User: The target is a DUF6894 domain-containing protein from Nitrobacteraceae, possibly just one domain of it. What site does this 91-residue minibinder face?

Target: MRYFFHILDGPKVFPDEIGSRLSNPKFAITQARALATELGKAGALCGSSLVFVLDENGNRIFRCRAN

Starting binder: SKINEFVKFLVKLYDAAKKKDIKKFESLLTDESIKKYIEIFKSIKSPSKKRILFIFISSIYALVIKKLPNSDGAEARKRSKEFLKKALENQ

Here is the predicted structure of the unmutated complex.
């Protein structure tokens, strides 16, 4: 199934237009945590950054803070 | 760091597109800046860092398509598409 990893930075939205094909939602959650960790290290974004995971059907799978 | 500079640049592009500031967007995203930032993108070894930068680049293209009208935004759409294409080629 295809999962999308949207990045929110306060009022700014950076949608994942491509997504990633993953076999189950557990891999999507693991990837979201890795992306949030790297996003927090970037240092260029506001302190309220989030990664949202949606599946290809629009179902909300997971969210995590970058900081 | 070069990655922090890259993210700051992408946020500036995002802001210009969201405000429909075509002149600001075109002054930021040039053939020269595309070449500069694609070289940085090529040098990144971390898949997660590349993925974040790729998401920003693709989201800016999507925003440009949505916010900038056909006639006025033609150059901005062309350059953002070229930037996305070059990032895809170097993933």
């Amino acid at each position: 199934m295809r999962y999308f990893f949207h990045i929110l930075d306060g009022p700014k939205v950076f949608p994942d237009e491509i997504g990633s094909r993953l076999s189950n939602p557990k891999f999507a959650i693991t990837q979201a945590r890795a992306l949030a960790t790297e996003l927090g290290k970037a240092g260029a974004l506001c302190g309220s950054s989030l990664v949202f995971v949606l599946d290809e059907n629009g179902n909300r799978i997971f969210r995590c803070r970058a900081n | 760091s070069k990655i922090n500079e890259f993210v700051k640049f992408l946020v500036k592009l995002y802001d210009a597109a969201k405000k429909k500031d075509i002149k600001k967007f075109e002054s930021l995203l040039t053939d020269e800046s595309i070449k500069k930032y694609i070289e940085i993108f090529k040098s990144i070894k971390s898949p997660s860092k590349k993925r974040i930068l790729f998401i920003f680049i693709s989201s800016i293209y999507a925003l440009v398509i949505k916010k900038l009208p056909n006639s006025d935004g033609a150059e901005a759409r062309k350059r953002s598409k070229e930037f996305l294409k070059k990032a895809l080629e170097n993933q």

Reply: The site spans strands, a helical stretch and loops, mixing hydrophobic residues such as Ile7, Phe14 and Leu35 with charged ones such as Lys12 and Glu38. The structures are computed rather than measured, so every binding effect is a prediction. Each candidate is built on the current lead and compared with it, beginning with the starting binder.

User: If we swap binder Ser48 to Ala and Phe56 to Met, does it hold on any differently?

Reply: Yes, it is predicted to hold on better, and becomes the current lead. Both positions lie in helix 4. Ala48 keeps serine's contact with target Glu38, while Met56 keeps target Phe14 but gives up Ile7 and Leu45. Alanine may steady the helix and flexible methionine may fit more easily, but neither can be credited alone.

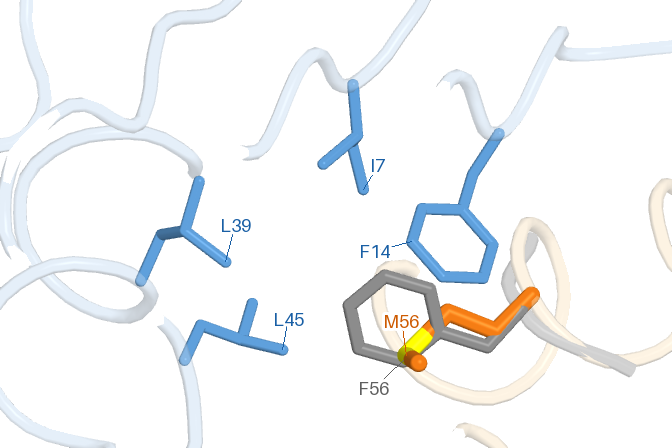
Binder Phe56 to Met, with the old side chain gray, the new one orange, and target Ile7, Phe14, Leu39 and Leu45 blue. In every panel, a dashed line is a polar contact in that particular model; the text counts only contacts that most of the models share.

User: Is it true that Lys8 to Thr leaves binding unaffected?

Reply: Yes, predicted binding is essentially unaffected, so the lead stays. In helix 1, Lys8 rests against target Ala44, which threonine only grazes. That contact seems to contribute little.

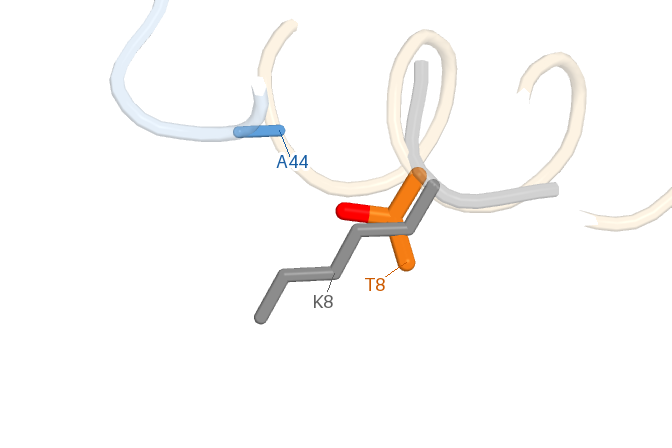
Binder Lys8 to Thr beside target Ala44.

User: Which direction does binding move with Ile52 to Glu?

Reply: Sharply downward, in the prediction. Ile52, in helix 4, nestles against target Ile7, Glu38 and Leu39, whereas the variant has no reliable placement. A negative charge probably suits neither the hydrophobic residues nor the acidic one.

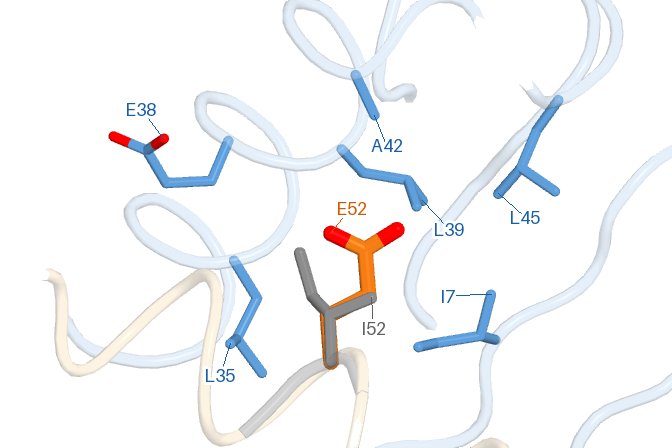
Binder Ile52 to Glu, overlaid on the earlier pose, among target Ile7, Leu35, Glu38 and Leu39.

User: Should I expect Val7 to Trp to boost binding?

Reply: No, expect no real change. Tryptophan keeps this helix 1 position's contacts with target Ala44 and Leu45 and adds Ala42, while binder Ile55 picks up target Phe14. The extra contacts bring no evident benefit, so Val7 stays.

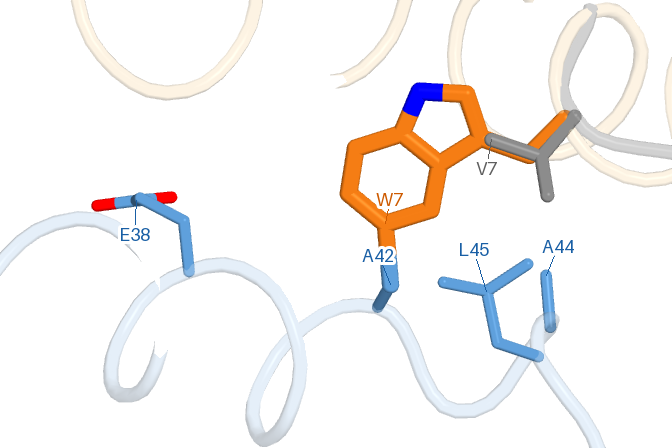
Binder Val7 to Trp near target Ala42, Ala44 and Leu45.

User: Does swapping Tyr14 to Ile alter the binder's hold?

Reply: Yes, the predicted hold is far weaker. From helix 1, Tyr14 lies against target Lys12 and Phe14 and hydrogen-bonds to the Val13 backbone. Isoleucine has neither the ring nor a side-chain donor, which may be why this candidate cannot be placed with confidence.

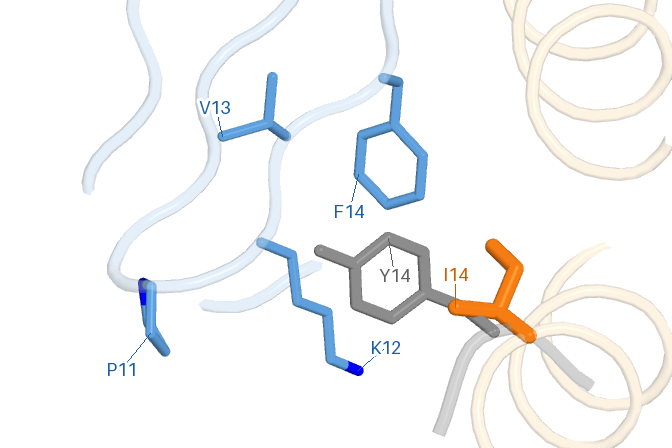
Binder Tyr14 to Ile beside target Lys12, Val13 and Phe14.

User: Would Lys49 to Arg together with Ile55 to Leu leave binding unaffected?

Reply: No, predicted binding drops steeply. In the lead's helix 4, Lys49 meets target Glu38, and Ile55 fits against target Phe5, Ile7 and Asp16. The variant's binding geometry is uncertain. Both substitutions preserve chemical character, suggesting a problem of shape, but either could be responsible.

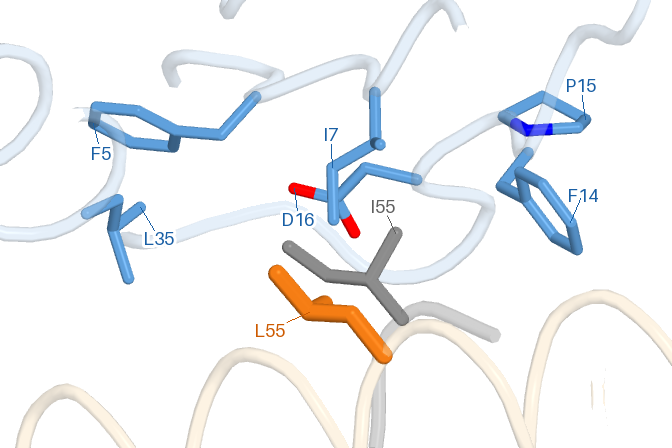
Binder Ile55 to Leu among target Phe5, Ile7 and Asp16.

User: Which way does binding go with Asn4 to Ser plus Ser58 to Asn?

Reply: Nowhere; the prediction stays flat, and neither is kept. In helix 1, Ser4 preserves the hydrogen bond to the target's Ala42 backbone. In helix 4, Asn58 skims target Glu17 and Ile18 much as serine does. Binder Lys49 gains a salt bridge to target Glu38 while binder Ala62 loses target Glu17, changes that may offset each other.

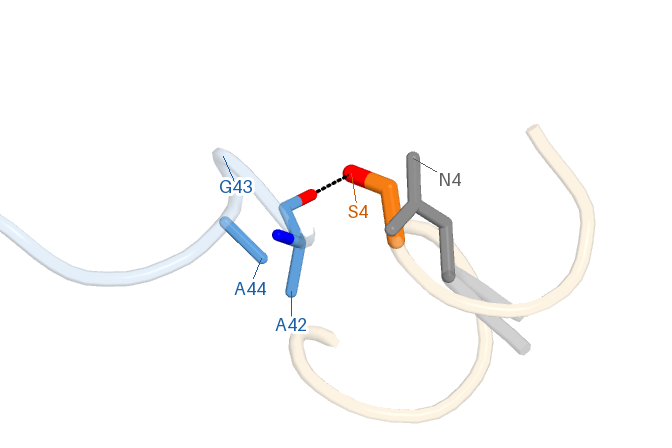
Binder Asn4 to Ser near target Ala42, Gly43 and Ala44.

User: Is a boost likely from Ile52 to Val?

Reply: No, expect about the same binding, so Ile52 stays. Valine still reaches target Ile7 and Leu39, and trades Glu38 for Leu35. A smaller branched hydrophobic side chain appears sufficient.

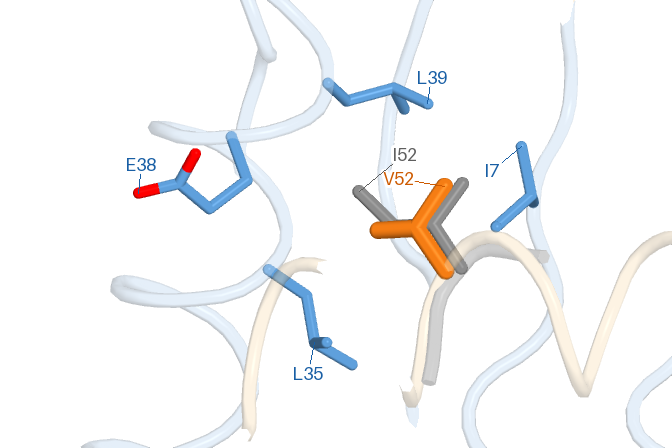
Binder Ile52 to Val among target Ile7, Leu35, Glu38 and Leu39.

User: If we change Ile55 to Tyr, does the binder grip differently?

Reply: Yes, it is predicted to lose much of its grip. Isoleucine's fit against target Phe5, Ile7 and Asp16 gives way to an uncertain arrangement. The space probably cannot accommodate a large aromatic ring.

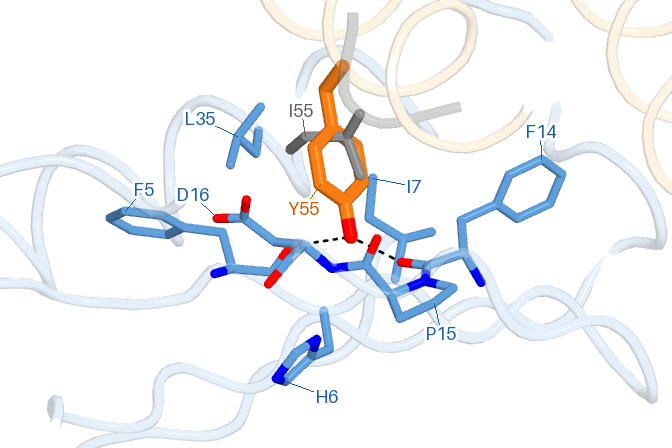
Binder Ile55 to Tyr near target Phe5, Ile7, Phe14 and Asp16.

User: Is it true that Ile52 to Thr makes no difference?

Reply: No, computed binding falls a long way. No dependable pose replaces the packing against target Ile7, Glu38 and Leu39. Threonine is about the size of the tolerated valine, so its polar hydroxyl is the likely problem.

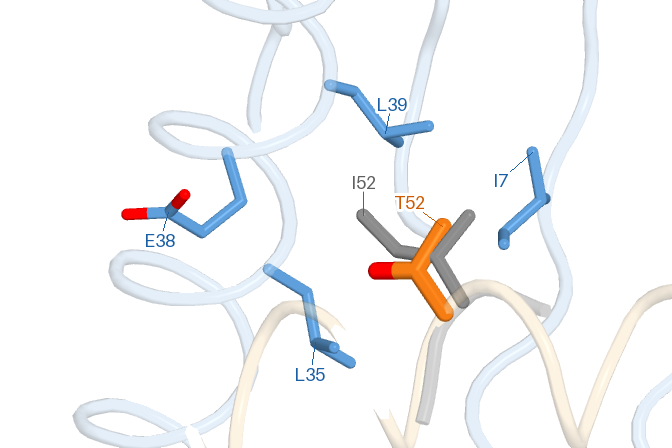
Binder Ile52 to Thr among target Ile7, Leu35, Glu38 and Leu39.

User: Where does binding move with Ser46 to Val and Arg51 to Trp?

Reply: Downward, by prediction. Binder loop position 46 hardly reaches target Glu38 either way. In helix 4, Arg51 contacts target Phe5 and Leu35 and hydrogen-bonds to Ser20 and Gln31; tryptophan rests against Gln31 and Leu35 without those bonds. Their loss is a plausible cause, though the two substitutions are not separated.

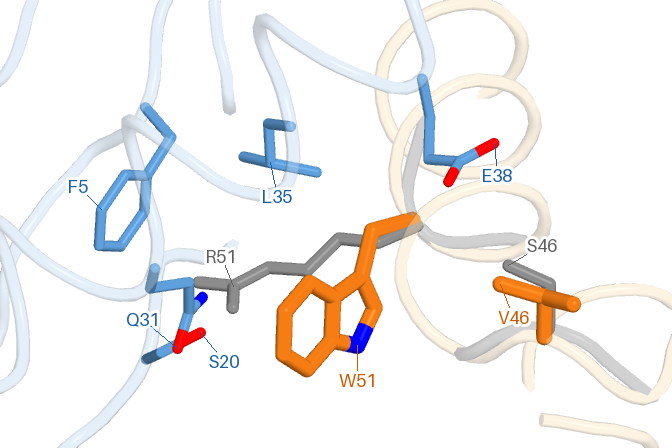
Binder Arg51 to Trp and Ser46 to Val with target Phe5, Ser20, Gln31, Leu35 and Glu38.

User: Should I expect Phe54 to Leu to strengthen binding?

Reply: Yes, a large boost is predicted, making this the current lead. Either side chain at this helix 4 position contacts target Ile18. With leucine, however, binder Ser58 settles against target Glu17 and Ile18 and hydrogen-bonds to the Glu17 backbone, while binder Arg51 loses its bond to target Gln31. Less bulk may let the helix sit closer to that target loop.

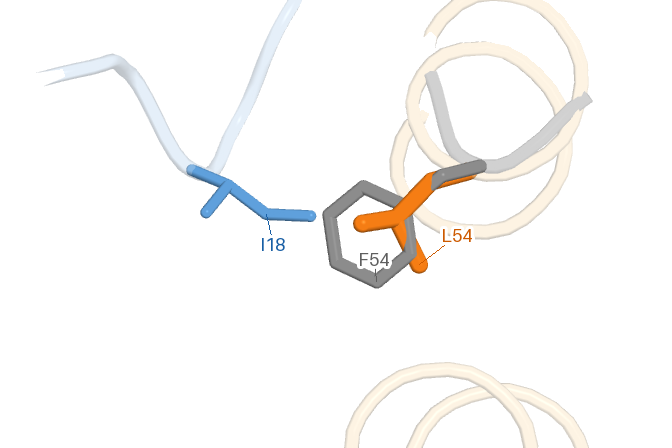
Binder Phe54 to Leu beside target Ile18.

User: With Lys8 to Leu swapped in, is the hold any different?

Reply: Not really; the modelled hold is as before, and Lys8 stays. Leucine only brushes target Ala44, which lysine leans on, so the added hydrophobicity apparently finds little use.

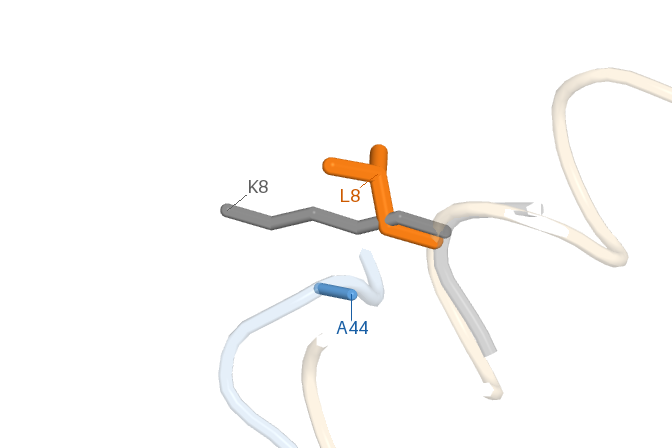
Binder Lys8 to Leu beside target Ala44.

User: Is binding unaffected by Met56 to Leu combined with Ser59 to Met?

Reply: No, it is predicted to drop heavily. In the lead's helix 4, Met56 touches target Phe14, and Ser59 sits against target Phe14 and Pro15. The variant has no trustworthy pose. Methionine may crowd serine's small space, although the leucine could also be at fault.

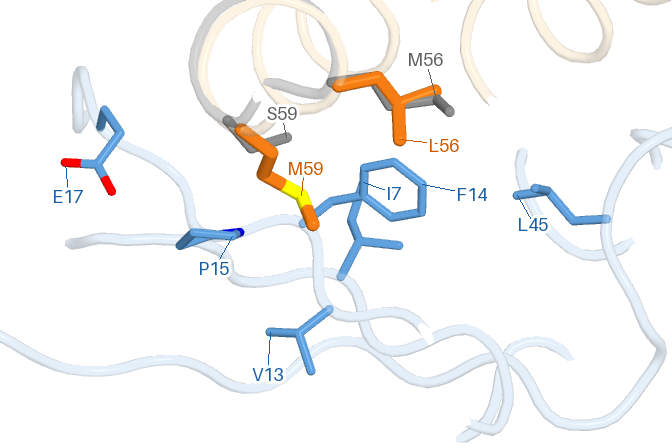
Binder Ser59 to Met and Met56 to Leu, overlaid on the earlier pose, near target Ile7, Phe14 and Pro15.

User: Which direction does Ile3 to Trp take binding?

Reply: Strongly upward in the prediction, and this candidate becomes the current lead. Ile3, in helix 1, makes no consistent contact, while tryptophan reaches target Glu38 and Ala42. The broad ring seems to add packing that outweighs binder Val7 losing target Ala44.

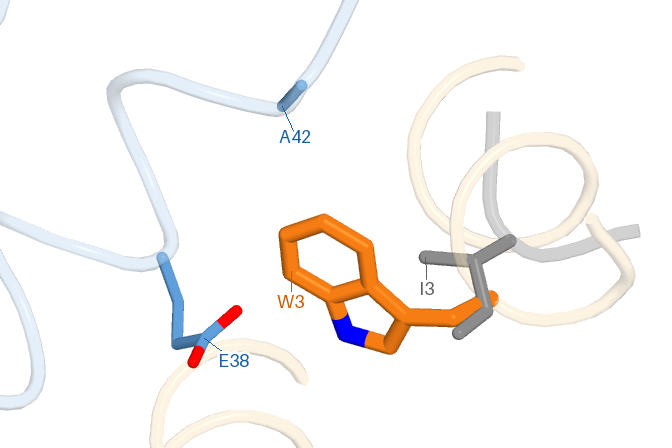
Binder Ile3 to Trp beside target Glu38 and Ala42.

User: Should Lys8 to Gly improve binding?

Reply: No, expect no change, so the lead stands. Packing against target Ala44 dwindles to a faint touch, again suggesting that this side chain matters little.

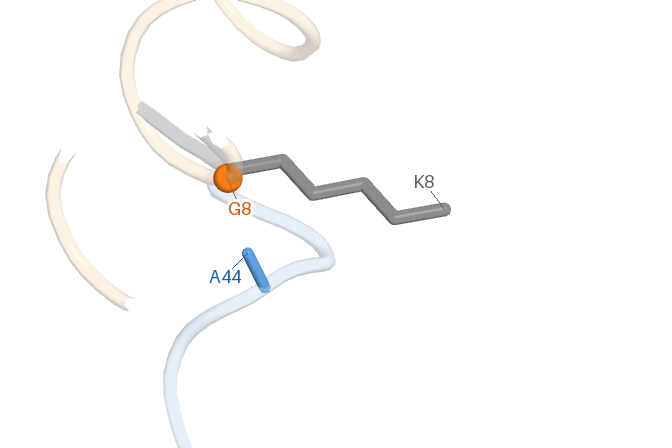
Binder Lys8 to Gly beside target Ala44.

User: If we swap Trp3 to Tyr, does the hold change?

Reply: Not really; it is predicted to be similar, and Trp3 stays. Tyrosine loses target Ala42 and only grazes Glu38, but binder Val7 regains target Ala44, which may compensate.

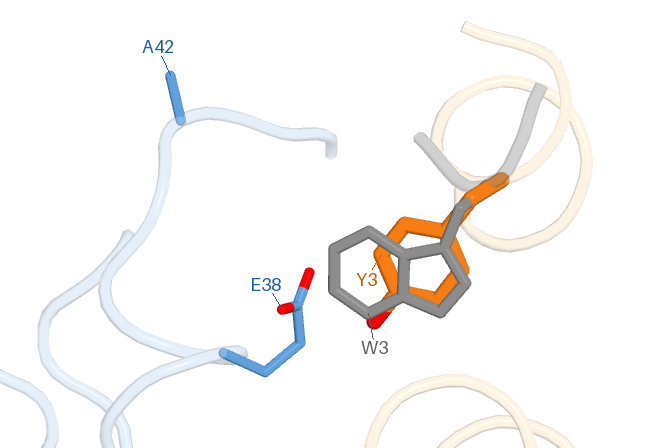
Binder Trp3 to Tyr beside target Glu38 and Ala42.

User: Is it true that Tyr14 to Trp leaves binding as it is?

Reply: Yes, computed binding is essentially unchanged, so Tyr14 stays. Tryptophan likewise lies against target Lys12 and Phe14 and hydrogen-bonds to the Val13 backbone. Unlike isoleucine, it offers both a ring and a donor, which is probably what this position needs.

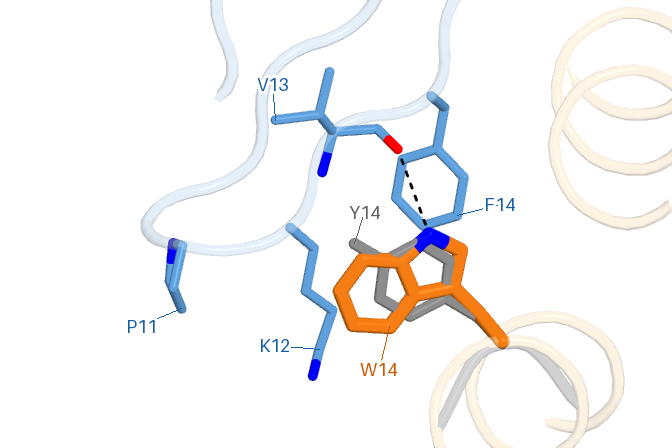
Binder Tyr14 to Trp beside target Lys12, Val13 and Phe14.

User: Which design is best overall?

Reply: The one carrying Ile3 to Trp, Ser48 to Ala, Phe54 to Leu and Phe56 to Met. It is predicted to bind far better than the start, with a confidently modelled interface.

Final binder: SKWNEFVKFLVKLYDAAKKKDIKKFESLLTDESIKKYIEIFKSIKSPAKKRILLIMISSIYALVIKKLPNSDGAEARKRSKEFLKKALENQ

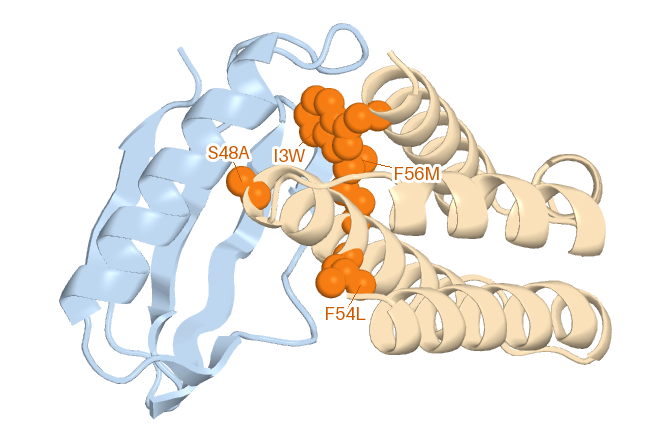
The final complex, with the target pale blue, the binder pale orange, and side chains that differ from the start as orange spheres.

User: What does this target want from a binder?

Reply: The predictions favor an interface carried by binder helices 1 and 4. In helix 4, they favor a branched hydrophobic residue at 52, Ile or Val, and isoleucine at 55 against the target's strands. Leucine is preferred to phenylalanine at 54, apparently helping Ser58 reach the target backbone. Ala48, Arg51, Met56 and Ser59 are also favored, though only on evidence from paired substitutions.

In helix 1, they favor Trp or Tyr at 3, and an aromatic hydrogen-bond donor at 14. Position 8 is permissive, and extra bulk at 7 brings no clear gain.

They argue against charged or polar residues at 52, a bulky ring at 55 and an aliphatic replacement at 14. More tentatively, they discourage enlarging Ser59 or replacing Arg51 with tryptophan.